# A minibinder against a bacterial transglutaminase family protein

The target was a transglutaminase family protein from bacteria.

Target sequence: MNELYLAHTEFIERDAPEVRAFAQNAVGDAATPREKAVKLFFAVRDGIYYDPYRIDPRREAFRATTVLRQGYGYCVTKAVLLAALLRSQGIACRIHLADVRNHLTTRRLKEMMKTDIFYNHGYNDVLLDGRWLKVTPTFNLSLCEKFKVKPLDWDGQSDAVLHPFDMEGRRHMEYINDRGSFDDLPFDFLIETFIARYSSSIEEFTRQTAQTGQFEAEAEDEAGKLSVNHTHDRHD

Starting binder: MKTLKDMVEKYADKLGEFADEFLKVVEKVEKTGKADEKDKNSLKLLMLFAGQVDDPKDIEFILKELRKYL

Predicted structure:
């Protein structure tokens, strides 16, 4: 059963030399699976930039080695890389997909999508100490600083996911539909859903991909323009 | 005369496994002038692939032609 979540797969390339080398460097002298998992989480969270403006629908673009080489991704591709790194260290990990309403985004991206629903948001289930923990490596530290929100922290003992509301009742991320967990990325389903759900926006995504986007600069500009001094949230 | 078929053939290596599917659908729609809903889904995916094309003139041509069917 858990052997499926340790396997080398089409997208989760746990046996690739560069994946193994990156994981070994990131874990350093960590002794326990929990310590290794925490170090790998932060290596992906902060080492791979979140850029939802660069859409590449090729299967190659979703492989862990591609994400590692290019240094950027989005929720799904960062989750694929984290899974490959964890599996390379003997830690069972799977891809989890859910439809979410995400308030940590730019106005421009919401307008391009023509919805505030991110279909098939990707994150991870990680097996530690006999329990599956949900972790979300999506939003890197520099982006969170520009949005003026607190980045997700993780100690390997409880879930690290964005809650629907912060302690002040402001909206963060609402989980709408749980699409389940997978031993490898269900690529065809992911692409079919993207085409079906963002159908009227595809030309805008294509043009944005052809340009070099500055997602983090836009996030900073929007936080400043709102003139709102909330340290852990992005306002609509 | 430049066609969507010519573009799919030019970029077949980048398209990889999708090249045959895209050739079939672009040949069909260019011959008939019409796209059913399944054809439109394939053409939308081709439109998304155009973001990976290096040549801005080819990007604009592909988008212009695909709009005829979408």
């Amino acid at each position: 059963m858990n052997e499926l979540y340790l396997a080398h797969t089409e997208f989760i390339e746990r046996d690739a030399p560069e994946v193994r080398a990156f994981a070994q460097n990131a874990v350093g002298d960590a002794a326990t699976p929990r310590e290794k998992a925490v170090k790998l989480f932060f290596a992906v969270r902060d080492g791979i930039y979140y850029d939802p403006y660069r859409i590449d629908p090729r299967r190659e673009a979703f492989r862990a080695t591609t994400v590692l080489r290019q240094g950027y991704g989005y929720c799904v591709t960062k989750a694929v890389l984290l899974a490959a790194l964890l599996r390379s260290q003997g830690i069972a990990c799977r891809i989890h997909l859910a439809d979410v309403r995400n308030h940590l985004t730019t106005r421009r991206l919401k307008e391009m999508m023509k919805t505030d629903i991110f279909y098939n948001h990707g994150y991870n289930d990680v097996l530690l100490d006999g329990r599956w923990l949900k972790v979300t490596p999506t939003f890197n530290l520099s982006l969170c600083e520009k949005f003026k929100v607190k980045p997700l922290d993780w100690d390997g003992q409880s879930d690290a996911v964005l809650h629907p509301f912060d302690m002040e009742g402001r909206r963060h991320m609402e989980y709408i539909n749980d699409r389940g967990s997978f031993d490898d990325l269900p690529f065809d389903f992911l692409i079919e859903t993207f085409i079906a759900r963002y159908s009227s926006s595809i030309e805008e995504f294509t043009r944005q991909t052809a340009q070099t986007g500055q997602f983090e600069a836009e996030a900073e500009d929007e936080a400043g323009k709102l003139s709102v001094n909330h340290t852990h949230d992005r306002h609509d | 005369m430049k066609t969507l078929k010519d573009m799919v053939e030019k970029y077949a290596d980048k398209l990889g496994e999708f090249a045959d599917e895209f050739l079939k659908v672009v040949e069909k729609v260019e011959k008939t002038g019409k796209a059913d809903e399944k054809d439109k889904n394939s053409l939308k995916l081709l439109m998304l692939f155009a973001g990976q094309v290096d040549d801005p003139k080819d990007i604009e041509f592909i988008l212009k032609e695909l709009r005829k069917y979408l």

Every structure and binding outcome here was computed, not measured.

## The C-terminal half of helix 3

The first candidate changed the binder's glycine 51 to serine, in helix 3, where glycine grazed the target's Thr206, Thr209 and Ala210. In our computational screen, this mutation was predicted to weaken binding relative to the starting design, which remained the reference. The candidate could not be placed reliably on the target. Glycine has no side chain, so even serine may have crowded this spot.

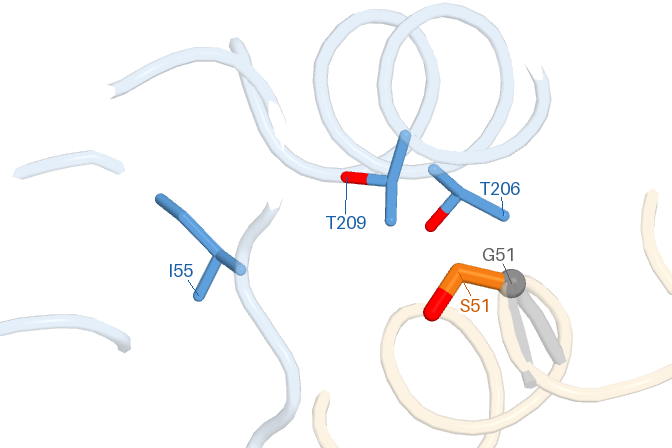
Glycine 51 (gray) to serine (orange), with the target's Ile55, Thr206 and Thr209 in blue. Each close-up shows one of several predicted models, with close polar atoms joined by dashes; a bond that most other predictions lack is treated as absent in the text.

The next candidate combined glutamate 17 to aspartate with glutamine 52 to lysine. Glu17, in a binder loop, lay against the target's Arg59, while Gln52 hydrogen-bonded to the backbone of target Ile55 and touched Asp56. This variant was predicted to bind less tightly than the reference. No dependable binding geometry emerged. Aspartate's shorter reach or the loss of glutamine's amide could have been responsible.

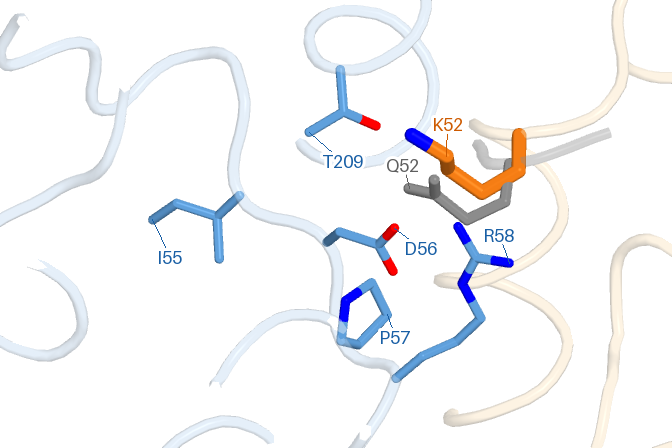
Glutamine 52 to lysine, with the target's Ile55, Asp56, Pro57 and Arg58.

Lysine 44 to glutamate was paired with glycine 51 to arginine. Lys44 rested on the target's Ile195 and Ile202 and hydrogen-bonded to Ser199, and Gly51 lay near target Thr206. Relative to the reference, the pair seemed to strongly disfavor complex formation in the model. Its placement was uncertain, but charge reversal at 44 and bulk at 51 were both plausible causes.

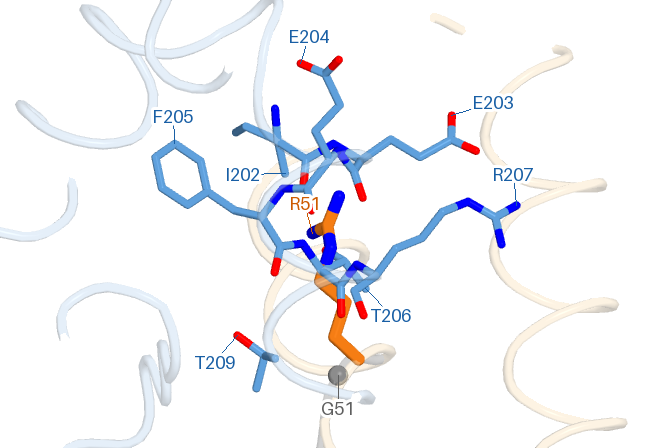
Glycine 51 to arginine, laid onto the reference pose, with target residues Ile202 through Arg207 and Thr209.

Methionine 47 to valine altered a residue that contacted the target's Ile202 and Glu203 and made a backbone hydrogen bond with Thr206. The screen predicted much weaker binding and gave no trustworthy complex. Valine, short and branched near the backbone, probably could not match methionine's reach, and it also suits a helix less well.

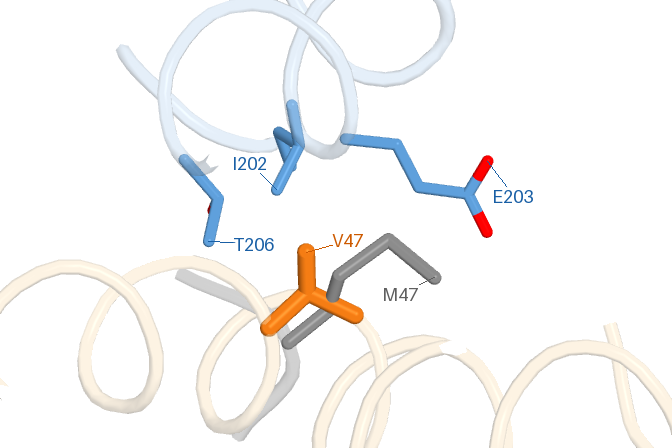
Methionine 47 to valine, with the target's Ile202, Glu203 and Thr206.

Glutamate 27 to aspartate came with glutamine 52 to tyrosine. Glu27, in helix 2, had no lasting target contact, whereas Gln52 held the target loop at Ile55 and Asp56. By prediction, this variant may well bind less tightly than the reference. Its pose was unresolved. Losing the glutamine hydrogen bond seemed the likelier cause, although aspartate could also have destabilized helix 2.

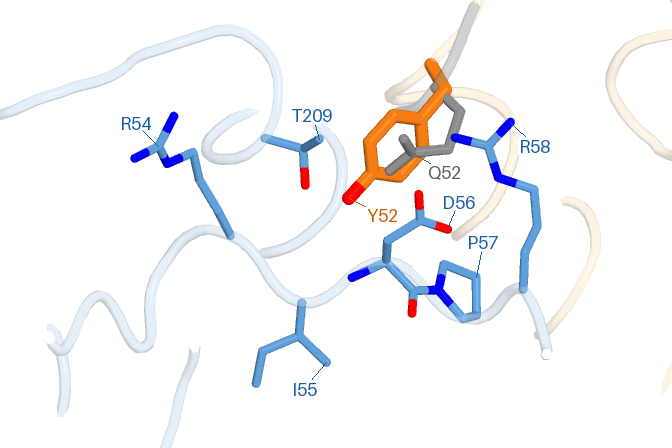
Glutamine 52 to tyrosine, with the target's Arg54 through Arg58 and Thr209.

## Helix 3 and the flanking helices

Leucine 45 to phenylalanine enlarged a helix 3 side chain that sat against the target's Pro57. In the model, it seemed to leave complex formation about the same, and leucine was kept. The ring retained Pro57 and also reached the target's Ile191 and Ile195. This hydrophobic patch apparently accepted either residue, and the extra contact brought no clear gain.

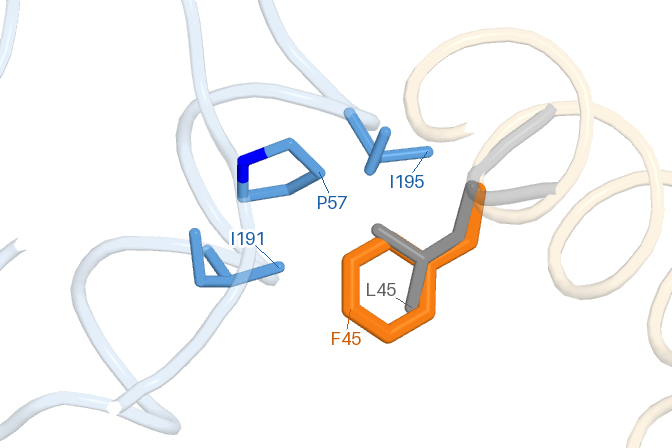
Leucine 45 to phenylalanine, with the target's Pro57, Ile191 and Ile195.

Asparagine 41 to leucine was tested with glutamate 60 to lysine. Asn41, in helix 3, brushed the target's Ile195, and Glu60, in helix 4, formed a salt bridge with target Arg207. The pair was predicted to weaken binding, and no reliable pose was found. Lysine would have replaced attraction to Arg207 with repulsion, though the leucine may have contributed too.

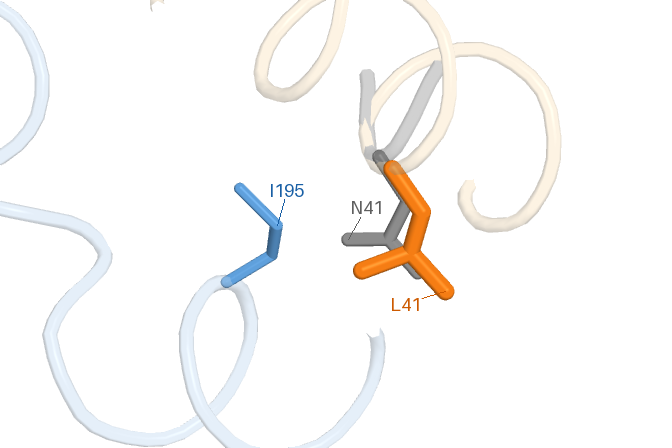
Asparagine 41 to leucine, with the target's Ile195.

Alanine 50 to arginine replaced a small helix 3 residue that only just reached the target's Thr206. The computed result suggested that this variant may well bind far less tightly than the reference. It had no well-defined position on the target, perhaps because a long, charged side chain could not fit where a methyl group had been.

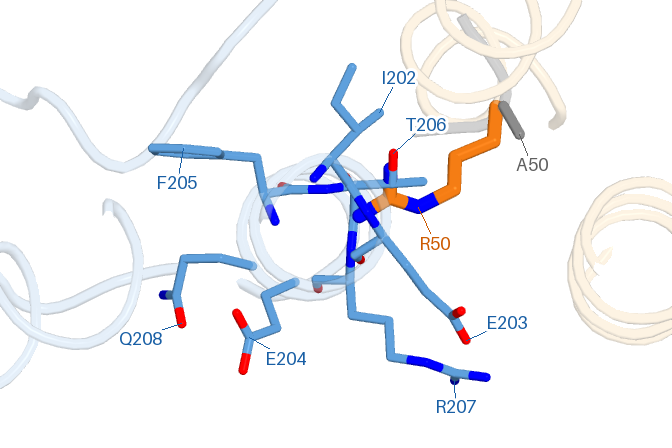
Alanine 50 to arginine, laid onto the reference pose, with target residues Ile202 through Gln208.

Lysine 14 to tyrosine accompanied phenylalanine 49 to isoleucine. Lys14, in helix 1, lightly touched the target's Arg58, and Phe49 lay against both Pro57 and Arg58. Relative to the reference, the pair seemed to strongly disfavor the modelled complex, leaving its geometry uncertain. Isoleucine may have fitted this loop less well than a flat ring, but its effect could not be separated from the tyrosine's.

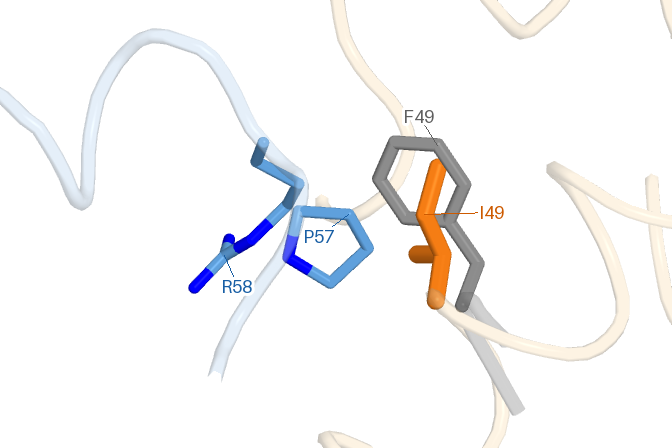
Phenylalanine 49 to isoleucine, with the target's Pro57 and Arg58.

Lysine 44 to arginine was combined with leucine 63 to isoleucine. Lys44 met the target's Ile195, Ser199 and Ile202, while Leu63, in helix 4, leaned on target Glu203 and Arg207. In the screen, the pair was predicted to strengthen binding, and this candidate became the reference. Arg44 kept both isoleucine contacts and rested against Ser199 in place of the hydrogen bond. Ile63 added target Thr206 to its partners, and the binder's Asn41 settled onto Ile195. Closer packing may explain the gain, which could not be assigned to either mutation alone.

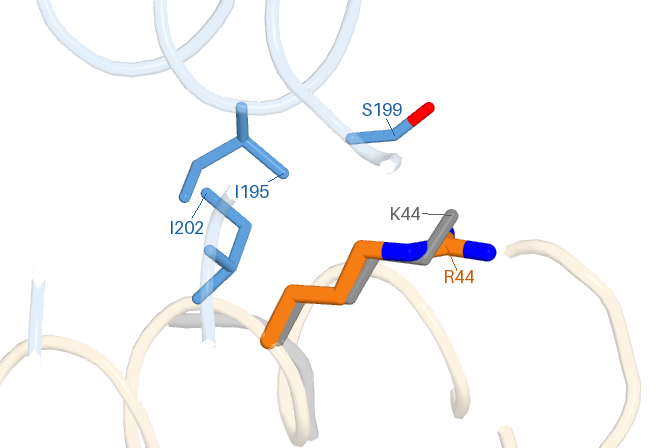
Lysine 44 to arginine, with the target's Ile195, Ser199 and Ile202.

Asparagine 41 to leucine was then tested singly, with Asn41 now resting on the target's Ile195. Taken alone, this variant was predicted to bind less tightly than the reference. Leucine only skimmed Ile195, and although binder Phe49 regained contact with target Pro57, binder Glu17 lost target Arg59. A more hydrophobic side chain apparently did not ensure a closer fit.

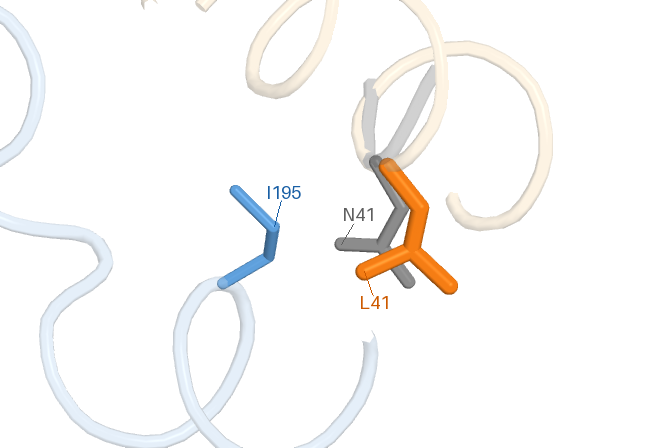
Asparagine 41 to leucine, beside the target's Ile195.

## Around the target's Ile55 to Arg59 segment

Glycine 51 to tryptophan was paired with glutamine 52 to tyrosine. Gly51 lay close to the target helix bearing Thr206, and Gln52 bonded to the backbone of target Ile55. Together, the mutations were predicted to strongly disfavor complex formation, and no convincing pose was computed. Adjacent large rings probably overfilled the space while sacrificing the glutamine hydrogen bond.

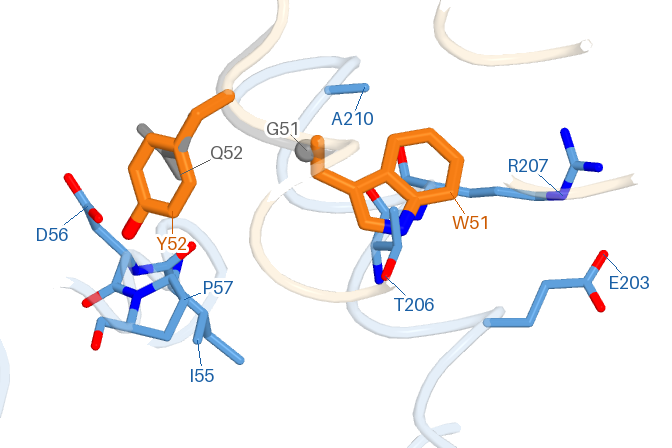
Glycine 51 to tryptophan and glutamine 52 to tyrosine, laid onto the reference pose, with target residues including Ile55, Asp56, Thr206 and Ala210.

Phenylalanine 49 to tyrosine added a hydroxyl to a ring that, in this reference, lay against the target's Arg58. The mutation was predicted to weaken binding greatly. Tyr49 touched target Pro57 and Arg58 and hydrogen-bonded to the Pro57 backbone, while binder Gln52 gained packing and a hydrogen bond with Arg58. However, the binder's Asn41, Arg44 and Leu45 lost contact with Ile195, Ser199 and Pro57, respectively. Accommodating the hydroxyl may have shifted helix 3, at a cost the new bonds did not repay.

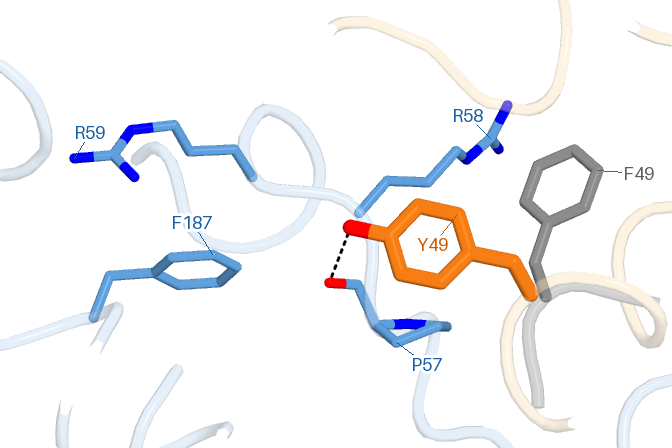
Phenylalanine 49 to tyrosine, with the target's Pro57, Arg58, Arg59 and Phe187.

Glutamate 17 to isoleucine changed the binder loop residue lying against the target's Arg59. On this prediction, the variant may well bind far less tightly than the reference. Its contacts could not be established, but isoleucine removed a negative charge beside an arginine. The earlier aspartate candidate hinted that length might matter too, although it carried a second mutation.

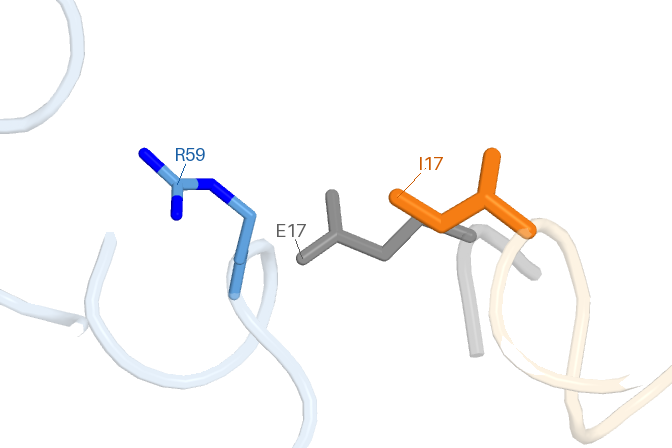
Glutamate 17 to isoleucine, with the target's Arg59.

Lysine 14 to leucine altered the helix 1 residue that grazed the target's Arg58. Relative to the reference, it seemed to favor complex formation in the model, and it was carried forward. Leu14 packed against Arg58, and binder Gln52 gained a hydrogen bond to the same arginine. Target Pro57 gained contact with binder Phe49 and lost it with Leu45. Leucine probably relieved repulsion between positive charges while offering a nonpolar surface to the arginine's carbon chain.

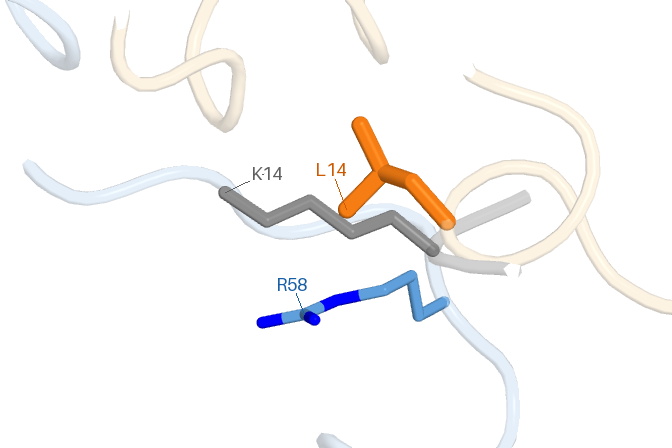
Lysine 14 to leucine, with the target's Arg58.

## Along the target helix from Ile202 to Ala210

Glutamate 21 to arginine, in helix 2, came with isoleucine 59 to arginine, in helix 4. Neither original residue touched the target consistently. The screen predicted stronger binding, and both mutations entered the reference. The binder's new Arg59 reached the target's Ala210, while Arg21 still had no steady partner. The added contact may have helped, but so might the change in overall charge, and neither mutation was tested separately.

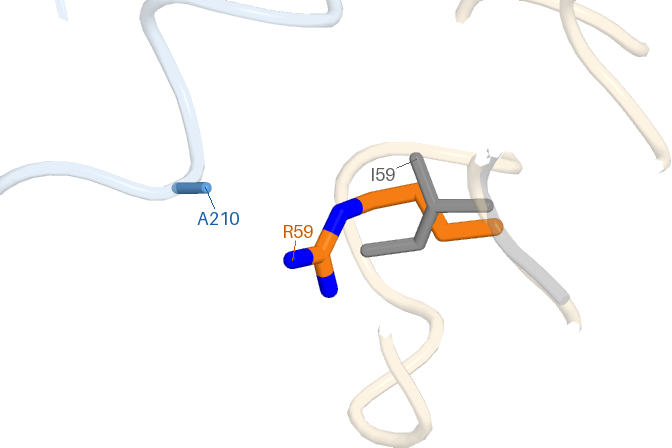
Binder isoleucine 59 to arginine, with the target's Ala210.

Leucine 48 to phenylalanine enlarged the helix 3 residue nestled among the target's Ile55, Pro57, Phe194 and Ile202. Taken alone, this variant may well bind far less tightly than the reference, the model predicted. No credible pose emerged. Unlike the patch facing position 45, this hydrophobic pocket probably lacked room for a rigid ring.

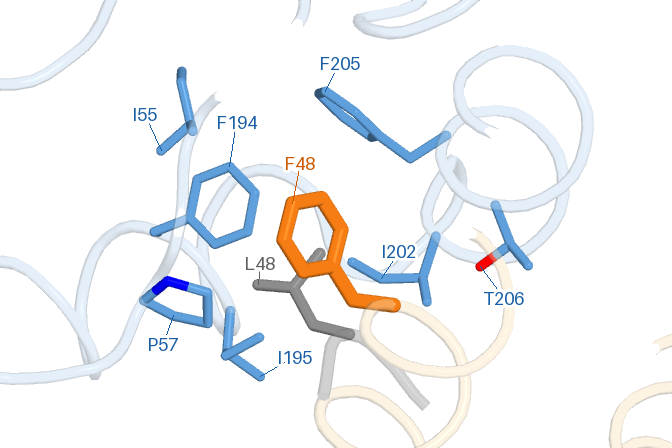
Leucine 48 to phenylalanine, with target residues including Ile55, Pro57, Phe194 and Ile202.

Alanine 50 to histidine replaced the methyl group that brushed the target's Thr206. Relative to the reference, it seemed to strongly disfavor the computed complex and was not retained. The binder's placement was again uncertain. Histidine and arginine differ in shape and usual charge, so their similar outcomes pointed to size as the likely problem.

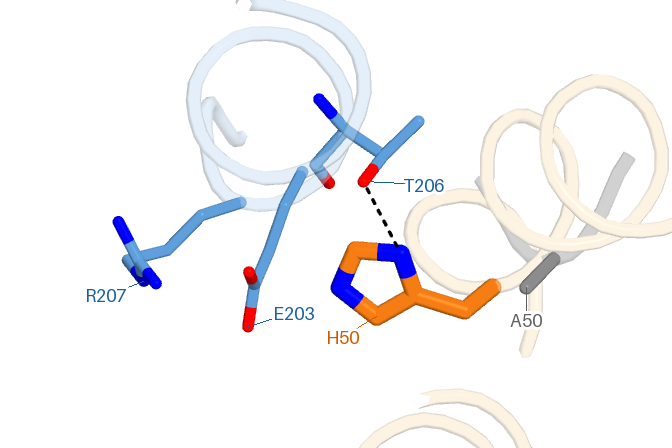
Alanine 50 to histidine, with the target's Glu203, Thr206 and Arg207.

## The interface as a whole

The best design carried Leu14, Arg21, Arg44, Arg59 and Ile63, and it ranked far above the starting design in predicted binding.

Final binder: MKTLKDMVEKYADLLGEFADRFLKVVEKVEKTGKADEKDKNSLRLLMLFAGQVDDPKDREFIIKELRKYL

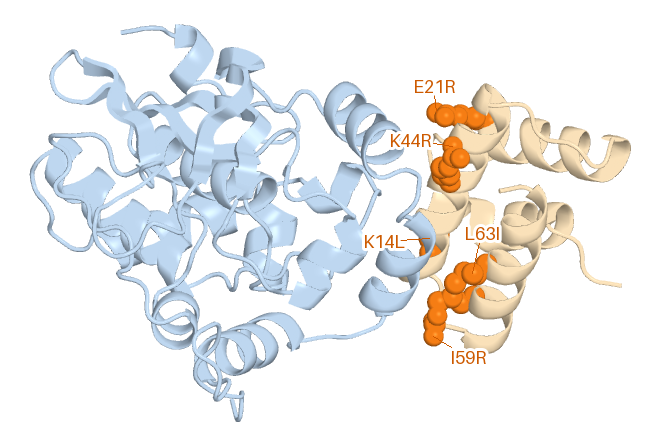
The final complex, with the target in pale blue, the binder in pale orange and side chains that differ from the start as orange spheres.

In this confidently modelled complex, helix 3 carried the center of the interface. The predictions favored leucine at 48, between the target's Ile55, Pro57, Phe194 and Ile202, and methionine at 47, along Ile202, Glu203 and Thr206. They favored phenylalanine at 49, against target Pro57 and Arg58, and retained glutamine at 52, hydrogen-bonded to Ile55 and Arg58. Near target Ile195, the binder's Asn41 and Arg44 fitted well, and position 45 accepted leucine or phenylalanine.

Around that center, the favored design had nonpolar leucine at 14, and its Phe18 rested against target Phe187. The binder's Glu17, Glu60 and Arg67 formed salt bridges with the target's Arg59, Arg207 and Glu203, respectively, while its own Arg59 and Ile63 lay along the target helix.

The predictions argued against enlarging binder positions 48, 50 or 51, putting valine at 47, adding a hydroxyl at 49, or placing branched hydrophobic residues at 17 or 41. Replacing Gln52 and reversing the charge at 44 or 60 also looked unfavorable, though these were tested only in pairs. Overall, the predictions favored a closely sized hydrophobic center, with alanine and glycine at 50 and 51 and complementary charges at the edges.